The target is a bacterial protein containing a type I restriction enzyme R protein N-terminal domain. Its site is mostly loops, with some helix and strand, and combines a hydrophobic patch with a polar, largely acidic stretch.

Target sequence: MTKSHRPPILKPDETYTFRKYFELRFAPADILQELGVNLTRGTIDWPVSNNQISRLIDLKERLEEAMQRVSLTSEAARREVLIAPILLEVAHITESKINIEYPIEINQFLRGDLDYYLQSQHQVLVVEAKHADLTRGFTQLAVELIALDQWVEGDEPILYGAVTTGDIWQFGSFQRENKLITQDLMLYRVPTDLEMLMQILVGILT

The binder is a 113-residue nanobody, which starts as: DVQLQASGGGSVQAGGSLRLSCVASQNIDNFNNMGWYRQVPGSQRERVALIFARFTIYAGSVEGRFTISRDNAKNSIYLQMNNLKPEDSAVYYCRANRRKSYWGQGTQVTVSS

This is the structural model for those sequences.
């Protein structure tokens, strides 16, 4: 393989938290390539659940009310009233454990907290919350998936994650053997696309 | 599963050199995380040197004296240990990670005064 001759982005003597990757001003693909991973954008056939979501109407009404009553200018507000209610319902349906601010430390390039880390019997899911800028937020999610690949021992060939402002969700996947992150072309809006969003989140964890 | 075979340990006087080898049972071209660890009886394994993506990372106690490398054509990683000290005495284990950690059986390094 022909070696790349672009200047290095990551400095060997520095520490990079997951959040620091959000702040880097380089192309996401170039950042990820320095971590040994390729990035592509495409349509992904997500594992979509056919489960009946008995509390979907109640969840939708709660989210709509929160959007009317809560100032959503901060990540914290979005996490409390939009993201957490969705993930708690997903955890209920899938019997998953949900960890909030889950610490991971692999090495100096891969360390920090995962905003939400869900574990079911056979699968895991990481969700990264942002108040804005899902484009740069996806770079941070991708690095978190790379870290999770080193953290989770098992036979799962693909790891999944999402970056979200609460009202807009974007998914990504990491094909572990191929070292390939795929950024989904689709965005899912809350509450408009809530049913499909829930079926995808549940499907990932079942 | 990947099997790792470590070799190259032995006894050497302080100031000497050794080269450890670790041969994988599979092609290692796509491995992103490989390294060497060491363990003294009664202690936890500690990381000595790591190849992660395009980077090499060393424990402070060995930086400047040890060099990790890989040869993908031979499915091998190496640890060149120079200017050895008695505190480097340990069992050295190679590790490769791809969805799981795979460990070699270890090779003893003994450095006498």
């Amino acid at each position: 393989m022909t070696k790349s001759h672009r200047p290095p982005i990551l400095k060997p003597d520095e520490t990079y938290t997951f959040r620091k990757y959000f702040e880097l001003r380089f192309a996401p693909a170039d950042i990820l390539q320095e971590l040994g991973v390729n990035l592509t954008r495409g349509t992904i056939d997500w594992p979509v659940s056919n489960n009946q979501i008995s509390r979907l109407i109640d969840l939708k009404e709660r989210l709509e009310e929160a959007m009317q009553r809560v100032s959503l200018t901060s990540e914290a507000a979005r996490r409390e009233v939009l993201i957490a209610p969705i993930l708690l319902e997903v955890a209920h349906i899938t019997e998953s454990k949900i960890n909030i601010e889950y610490p991971i430390e692999i090495n100096q390039f891969l360390r920090g907290d995962l905003d939400y880390y869900l574990q079911s019997q056979h699968q895991v899911l990481v969700v990264e919350a942002k108040h804005a800028d899902l484009t740069r937020g996806f770079t941070q999610l991708a690095v978190e998936l790379i870290a999770l690949d080193q953290w989770v021992e098992g036979d799962e060939p693909i790891l999944y994650g999402a970056v979200t402002t609460g009202d807009i969700w974007q998914f990504g996947s990491f094909q572990r053997e191929n070292k390939l992150i795929t950024q989904d072309l689709m965005l899912y809006r809350v509450p408009t696309d809530l049913e499909m969003l829930m079926q995808i989140l549940v499907g990932i964890l079942t | 599963d990947v099997q790792l075979q470590a070799s190259g340990g032995g006894s050497v006087q302080a100031g000497g050199s050794l080269r450890l080898s670790c041969v994988a049972s599979q092609n290692i071209d796509n491995f992103n995380n490989m390294g060497w660890y060491r363990q003294v009886p009664g202690s936890q394994r500690e990381r000595v040197a790591l190849i992660f993506a395009r980077f090499t990372i060393y424990a402070g106690s060995v930086e400047g004296r040890f060099t990790i490398s890989r040869d993908n054509a031979k499915n091998s990683i190496y640890l060149q240990m120079n200017n050895l000290k008695p505190e480097d005495s340990a069992v050295y284990y190679c590790r490769a990670n791809r969805r799981k950690s795979y460990w070699g059986q270890g090779t003893q390094v003994t450095v006498s005064s």

Numbering runs sequentially along each chain, not by an antibody scheme. None of these binders has been made or tested, so all structures and outcomes are predictions. Each step alters the best design so far, called the parent sequence.

## Step 1: N33S/N97H

Does N33S/N97H favour binding or disfavour it? It is predicted to favour it, and both substitutions join the parent sequence. In CDR1, Asn33 hydrogen-bonds to and rests against target Gln150, which the smaller Ser33 only grazes. In CDR3, His97 packs against that glutamine, which Asn97 hardly reaches. Binder Asn32 also trades its contacts with target Leu35 and Lys179 for a hydrogen bond to Asp149. Neither substitution can be credited alone.

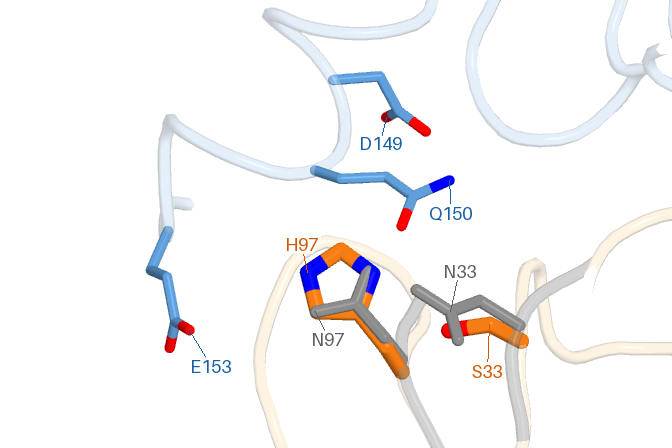
N33S/N97H near target Asp149, Gln150 and Glu153, with old side chains gray, new ones orange and target residues blue. Only one of the repeated predictions is pictured each time, with dashes for its possible hydrogen bonds; the description keeps to bonds found in a majority of the models.

## Step 2: F55L/I57L

Is the F55L/I57L variant a stronger binder? No, it is modelled as weaker and set aside. In CDR2, Phe55 lies against target Leu10, Pro12 and Phe109, whereas leucine misses Pro12. Leu57 keeps target Phe109 but shifts from Asn107 to Gln108. Poorer coverage of the hydrophobic patch may be the cost, though hydrogen bonds also rearrange elsewhere.

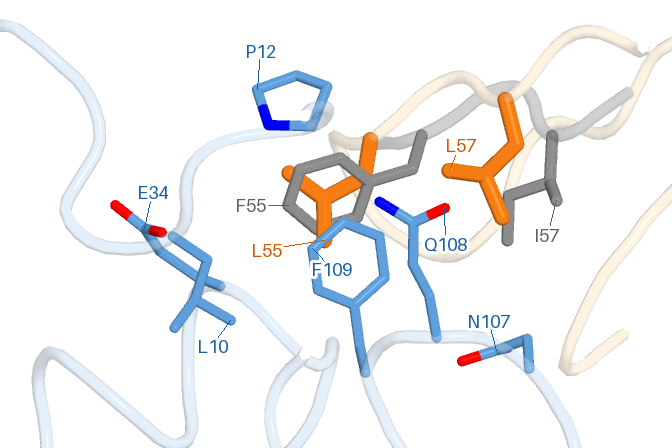
F55L/I57L beside target Leu10, Pro12, Asn107, Gln108 and Phe109.

## Step 3: F52E

Does F52E strengthen or weaken the complex? It weakens the predicted complex greatly and is dropped. CDR2's Phe52 nestles against target Leu35, Phe109 and Leu110, and with glutamate no reliable binding arrangement emerges. A charged group probably sits poorly among these nonpolar side chains.

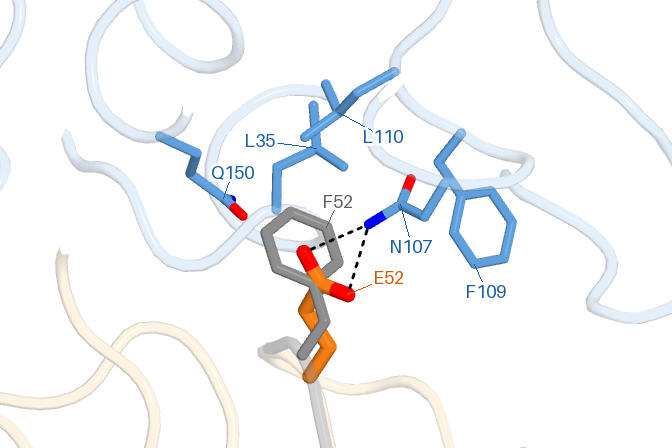
F52E with target Leu35, Phe109 and Leu110.

## Step 4: F55T

Is F55T bad news for binding? Yes, predicted binding suffers badly, so Phe55 stays. The variant cannot be placed on the target with confidence. Threonine is short and partly polar, and presumably cannot span target Leu10, Pro12 and Phe109 as the ring does.

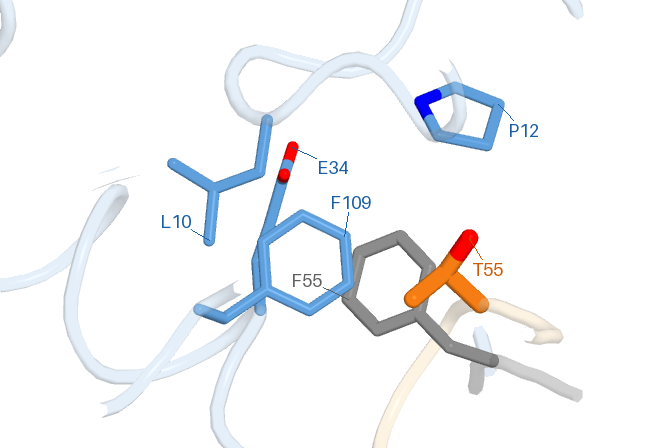
F55T with target Leu10, Pro12 and Phe109.

## Step 5: I57Y/R99F

Could I57Y/R99F give the binder a tighter hold? No, the computed hold is far looser, and the pair is discarded. In the parent sequence, Ile57 touches target Asn107 and Phe109, while CDR3's Arg99 lies along target Arg176 and bonds backbone to backbone with Gly154. Either new ring might fit poorly, but there is no trustworthy structure to show which.

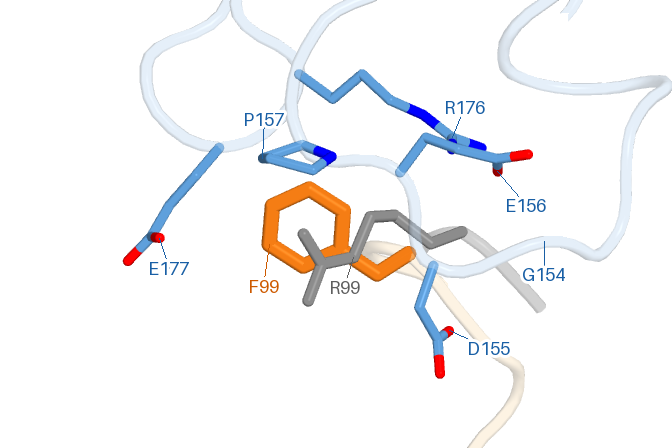
R99F near target Gly154, Asp155, Arg176 and Glu177.

## Step 6: I57G

Does I57G compromise binding relative to the parent sequence? Yes, severely in the prediction, which yields no dependable complex, so Ile57 remains. Glycine has no side chain to meet target Asn107 and Phe109, and its flexibility may also unsettle CDR2.

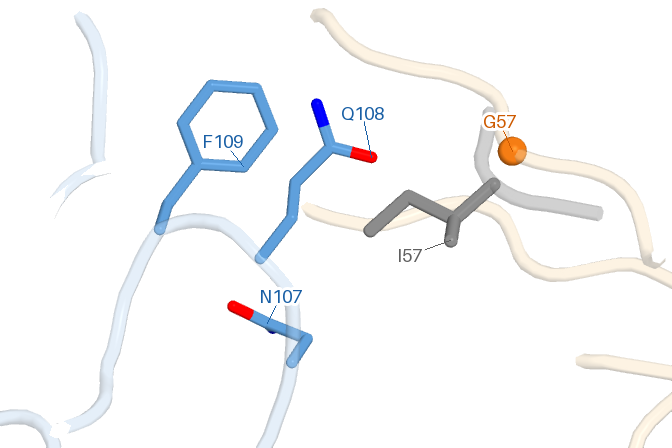
I57G beside target Asn107, Gln108 and Phe109.

## Step 7: F31R/S33A

Does F31R/S33A favour binding or disfavour it? It strongly disfavours predicted binding, leaves the binder's placement uncertain and is not kept. Binder Phe31 bonds to target Lys179 through its backbone, and Ser33 only brushes target Gln150, so these contacts do not explain so large a loss.

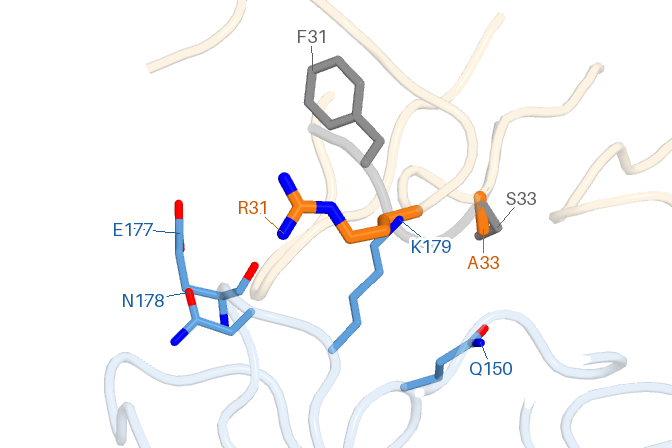
F31R/S33A laid onto the earlier design's pose, near target Gln150 and Lys179.

## Step 8: N30S/I57F

Is the N30S/I57F variant a stronger binder? No, it is expected to bind about as well, and the parent sequence stands. In CDR1, Ser30 just reaches target Lys179, where Asn30 has no steady partner. Phe57 adds target Gln108 to isoleucine's contacts, but binder Phe52 loses touch with target Phe109. Gains and losses may cancel.

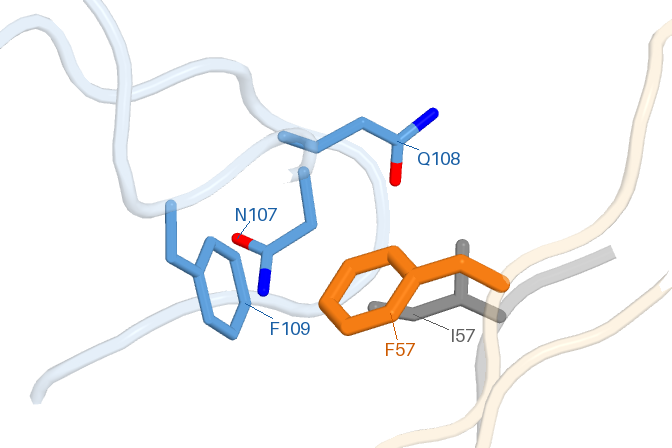
I57F beside target Asn107, Gln108 and Phe109.

## Step 9: F52L

Does F52L strengthen or weaken the complex? It weakens the modelled complex sharply and is rejected. Leucine is hydrophobic, yet gives no convincing fit. This suggests that target Leu35, Phe109 and Leu110 call for the size or flat shape of the ring as well.

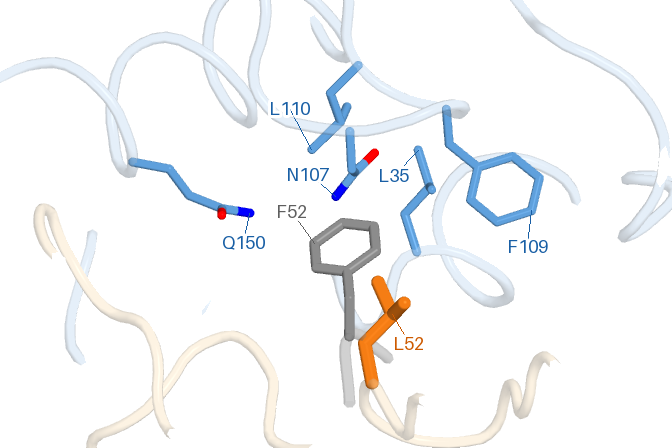
F52L with target Leu35, Phe109 and Leu110.

## Step 10: I57L/K100Y

Is I57L/K100Y bad news for binding? No, the prediction is neutral, and the parent sequence is unchanged. Leu57 adds contact with target Gln108. In CDR3, Tyr100 keeps lysine's packing against target Glu153, reaches Gly154 and hydrogen-bonds to Asp155. Binder Arg99 and Ser101, however, lose hydrogen bonds to target Gly154 and Glu153 respectively, perhaps offsetting those gains.

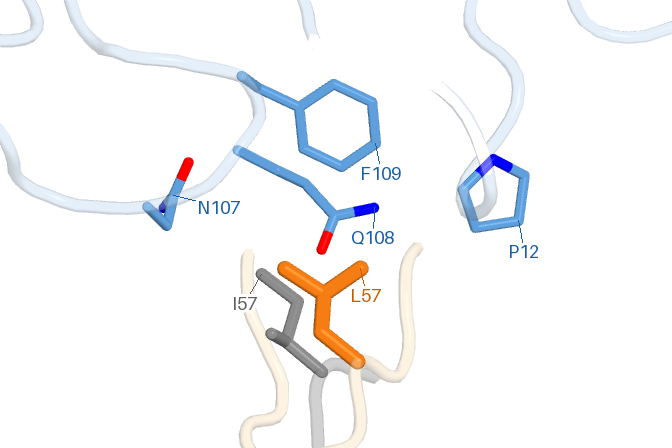
I57L near target Pro12, Asn107, Gln108 and Phe109.

## Step 11: F52V/S101N

Could F52V/S101N tighten the binder's hold? No, the predicted hold is much looser, with no credible bound structure, and neither substitution is kept. Valine probably covers too little of target Leu35, Phe109 and Leu110. Replacing binder Ser101, which hydrogen-bonds to target Glu153, may contribute too.

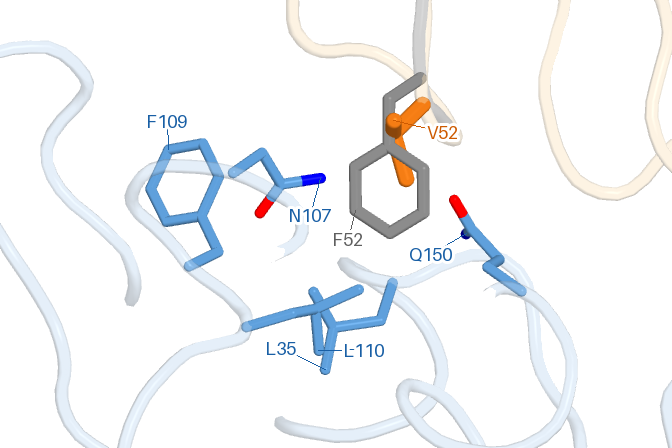
F52V with target Leu35, Phe109 and Leu110.

## Step 12: N30S

Does N30S compromise binding relative to the parent sequence? No, it is a predicted improvement and is carried forward. Ser30 skims target Lys179, unlike Asn30, and binder Arg99 gains packing against target Asp155, though such small changes hardly explain the benefit. The result suggests that I57F cancels this gain in step 8.

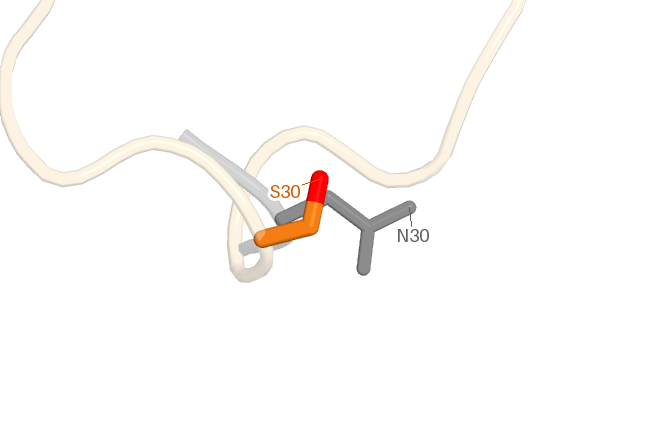
N30S, with no target residue close enough to be drawn.

## Step 13: I57L

Does I57L favour binding or disfavour it? Neither, the prediction suggests, so Ile57 stays. Leucine preserves the contacts with target Asn107 and Phe109 and adds Gln108 to no apparent benefit. That tolerance makes F55L the likelier cause of the loss in step 2.

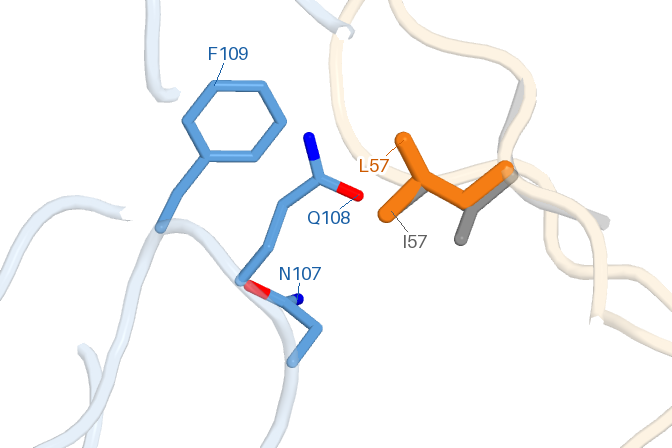
I57L beside target Asn107, Gln108 and Phe109.

## Step 14: S33D/F52L

Is the S33D/F52L variant a stronger binder? No, it is computed to be far weaker, lacks a reliable placement and is dropped. F52L removes the ring from target Leu35, Phe109 and Leu110, and is very costly alone in step 9. The effect of Asp33 near target Gln150 therefore cannot be separated.

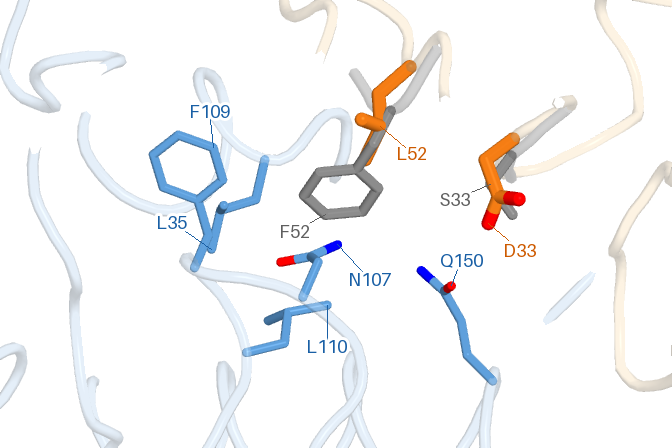
S33D/F52L laid onto the earlier design's pose, near target Leu35, Phe109, Leu110 and Gln150.

## Step 15: R99S

Does R99S strengthen or weaken the complex? It does neither in the model and is not adopted. Serine gives up arginine's salt bridge to target Glu177 but keeps the backbone hydrogen bonds to Gly154 and Arg176. Those bonds may matter more, or a new salt bridge from binder Lys100 to target Asp155 may compensate.

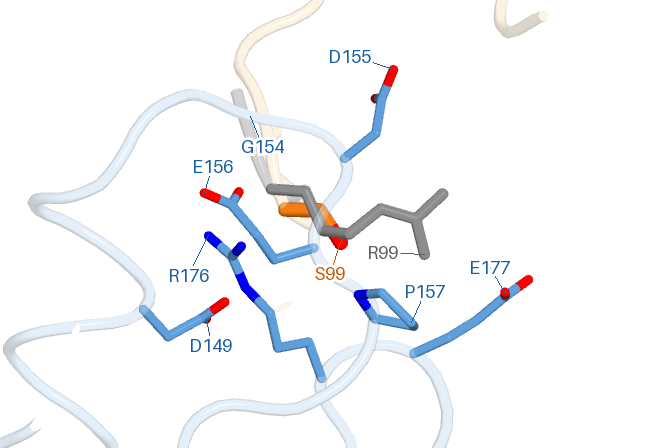
R99S near target Gly154, Asp155, Arg176 and Glu177.

## Step 16: R54E/F55I

Is R54E/F55I bad news for binding? Yes, expected binding suffers heavily, no clear complex emerges, and the pair is discarded. Binder Arg54 forms a salt bridge with target Glu34, which glutamate would probably repel. Ile55 may also cover target Leu10, Pro12 and Phe109 less well than phenylalanine. Either change could be responsible.

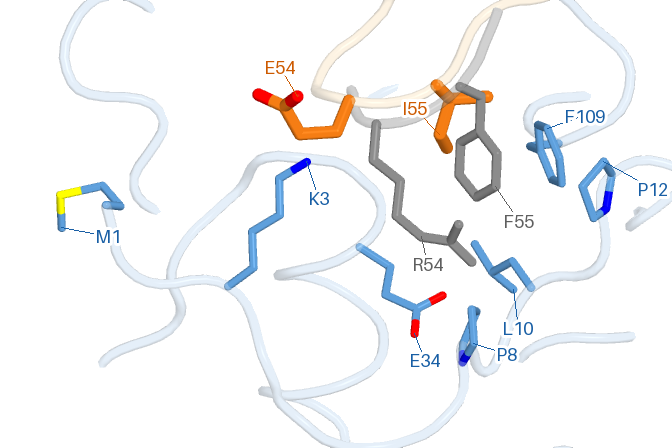
R54E/F55I near target Pro8, Leu10, Pro12, Glu34 and Phe109.

## Step 17: R99K/K100R

Could R99K/K100R give the binder a tighter hold? Yes, the predicted hold is tighter, and both substitutions are kept. Lys99 retains arginine's contacts, including the salt bridge to target Glu177, and adds a hydrogen bond to the backbone of Asp155. Arg100 exchanges lysine's packing against target Glu153 for a salt bridge with Asp155. Net charge is unchanged, so the pair plausibly positions its charges better along this acidic loop.

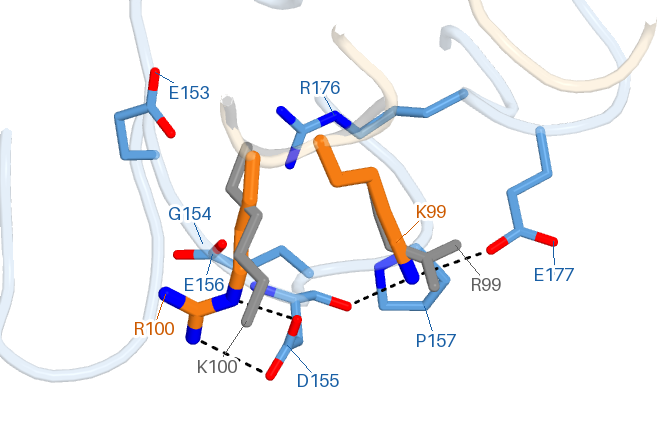
R99K/K100R near target Glu153, Asp155, Arg176 and Glu177.

## The resulting design

The best design carries N30S/N33S/N97H/R99K/K100R. It is predicted to bind far better than the starting nanobody, with a confidently modelled interface.

Its sequence is: DVQLQASGGGSVQAGGSLRLSCVASQNIDSFNSMGWYRQVPGSQRERVALIFARFTIYAGSVEGRFTISRDNAKNSIYLQMNNLKPEDSAVYYCRAHRKRSYWGQGTQVTVSS

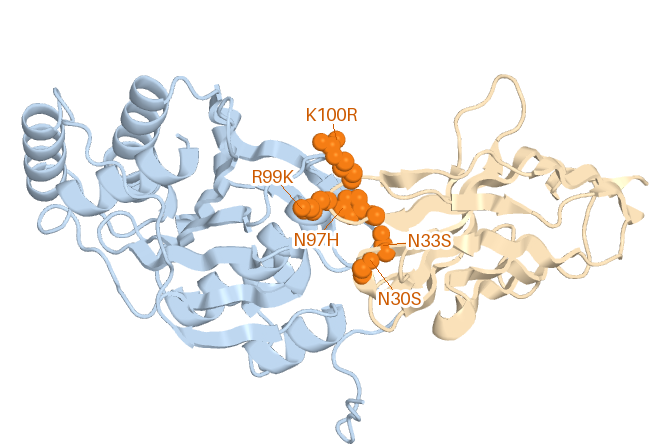
The whole final complex, with the target pale blue, the binder pale orange and side chains that differ from the start as orange spheres.

## What does this target want from a binder?

The predictions favour aromatic rings on the hydrophobic patch: binder Phe52 against target Leu35, Phe109 and Leu110, and binder Phe55 against target Leu10, Pro12 and Phe109. Binder position 57 suits isoleucine or leucine. Binder Arg54 complements target Glu34, although its contribution is never isolated.

On the polar side, they favour serine at binder position 30 and the pairing of Ser33 with His97 around target Gln150. In CDR3, Lys99 with Arg100 does best against target Asp155 and Glu177. Serine is tolerated at binder position 99, where it preserves the backbone hydrogen bonds.

They disfavour smaller or charged replacements for binder Phe52, threonine at 55 and glycine at 57. The pairs F55L/I57L, I57Y/R99F, F31R/S33A and R54E/F55I are also best avoided. Extra contacts alone do not ensure better predicted binding, especially when existing ones are lost in exchange.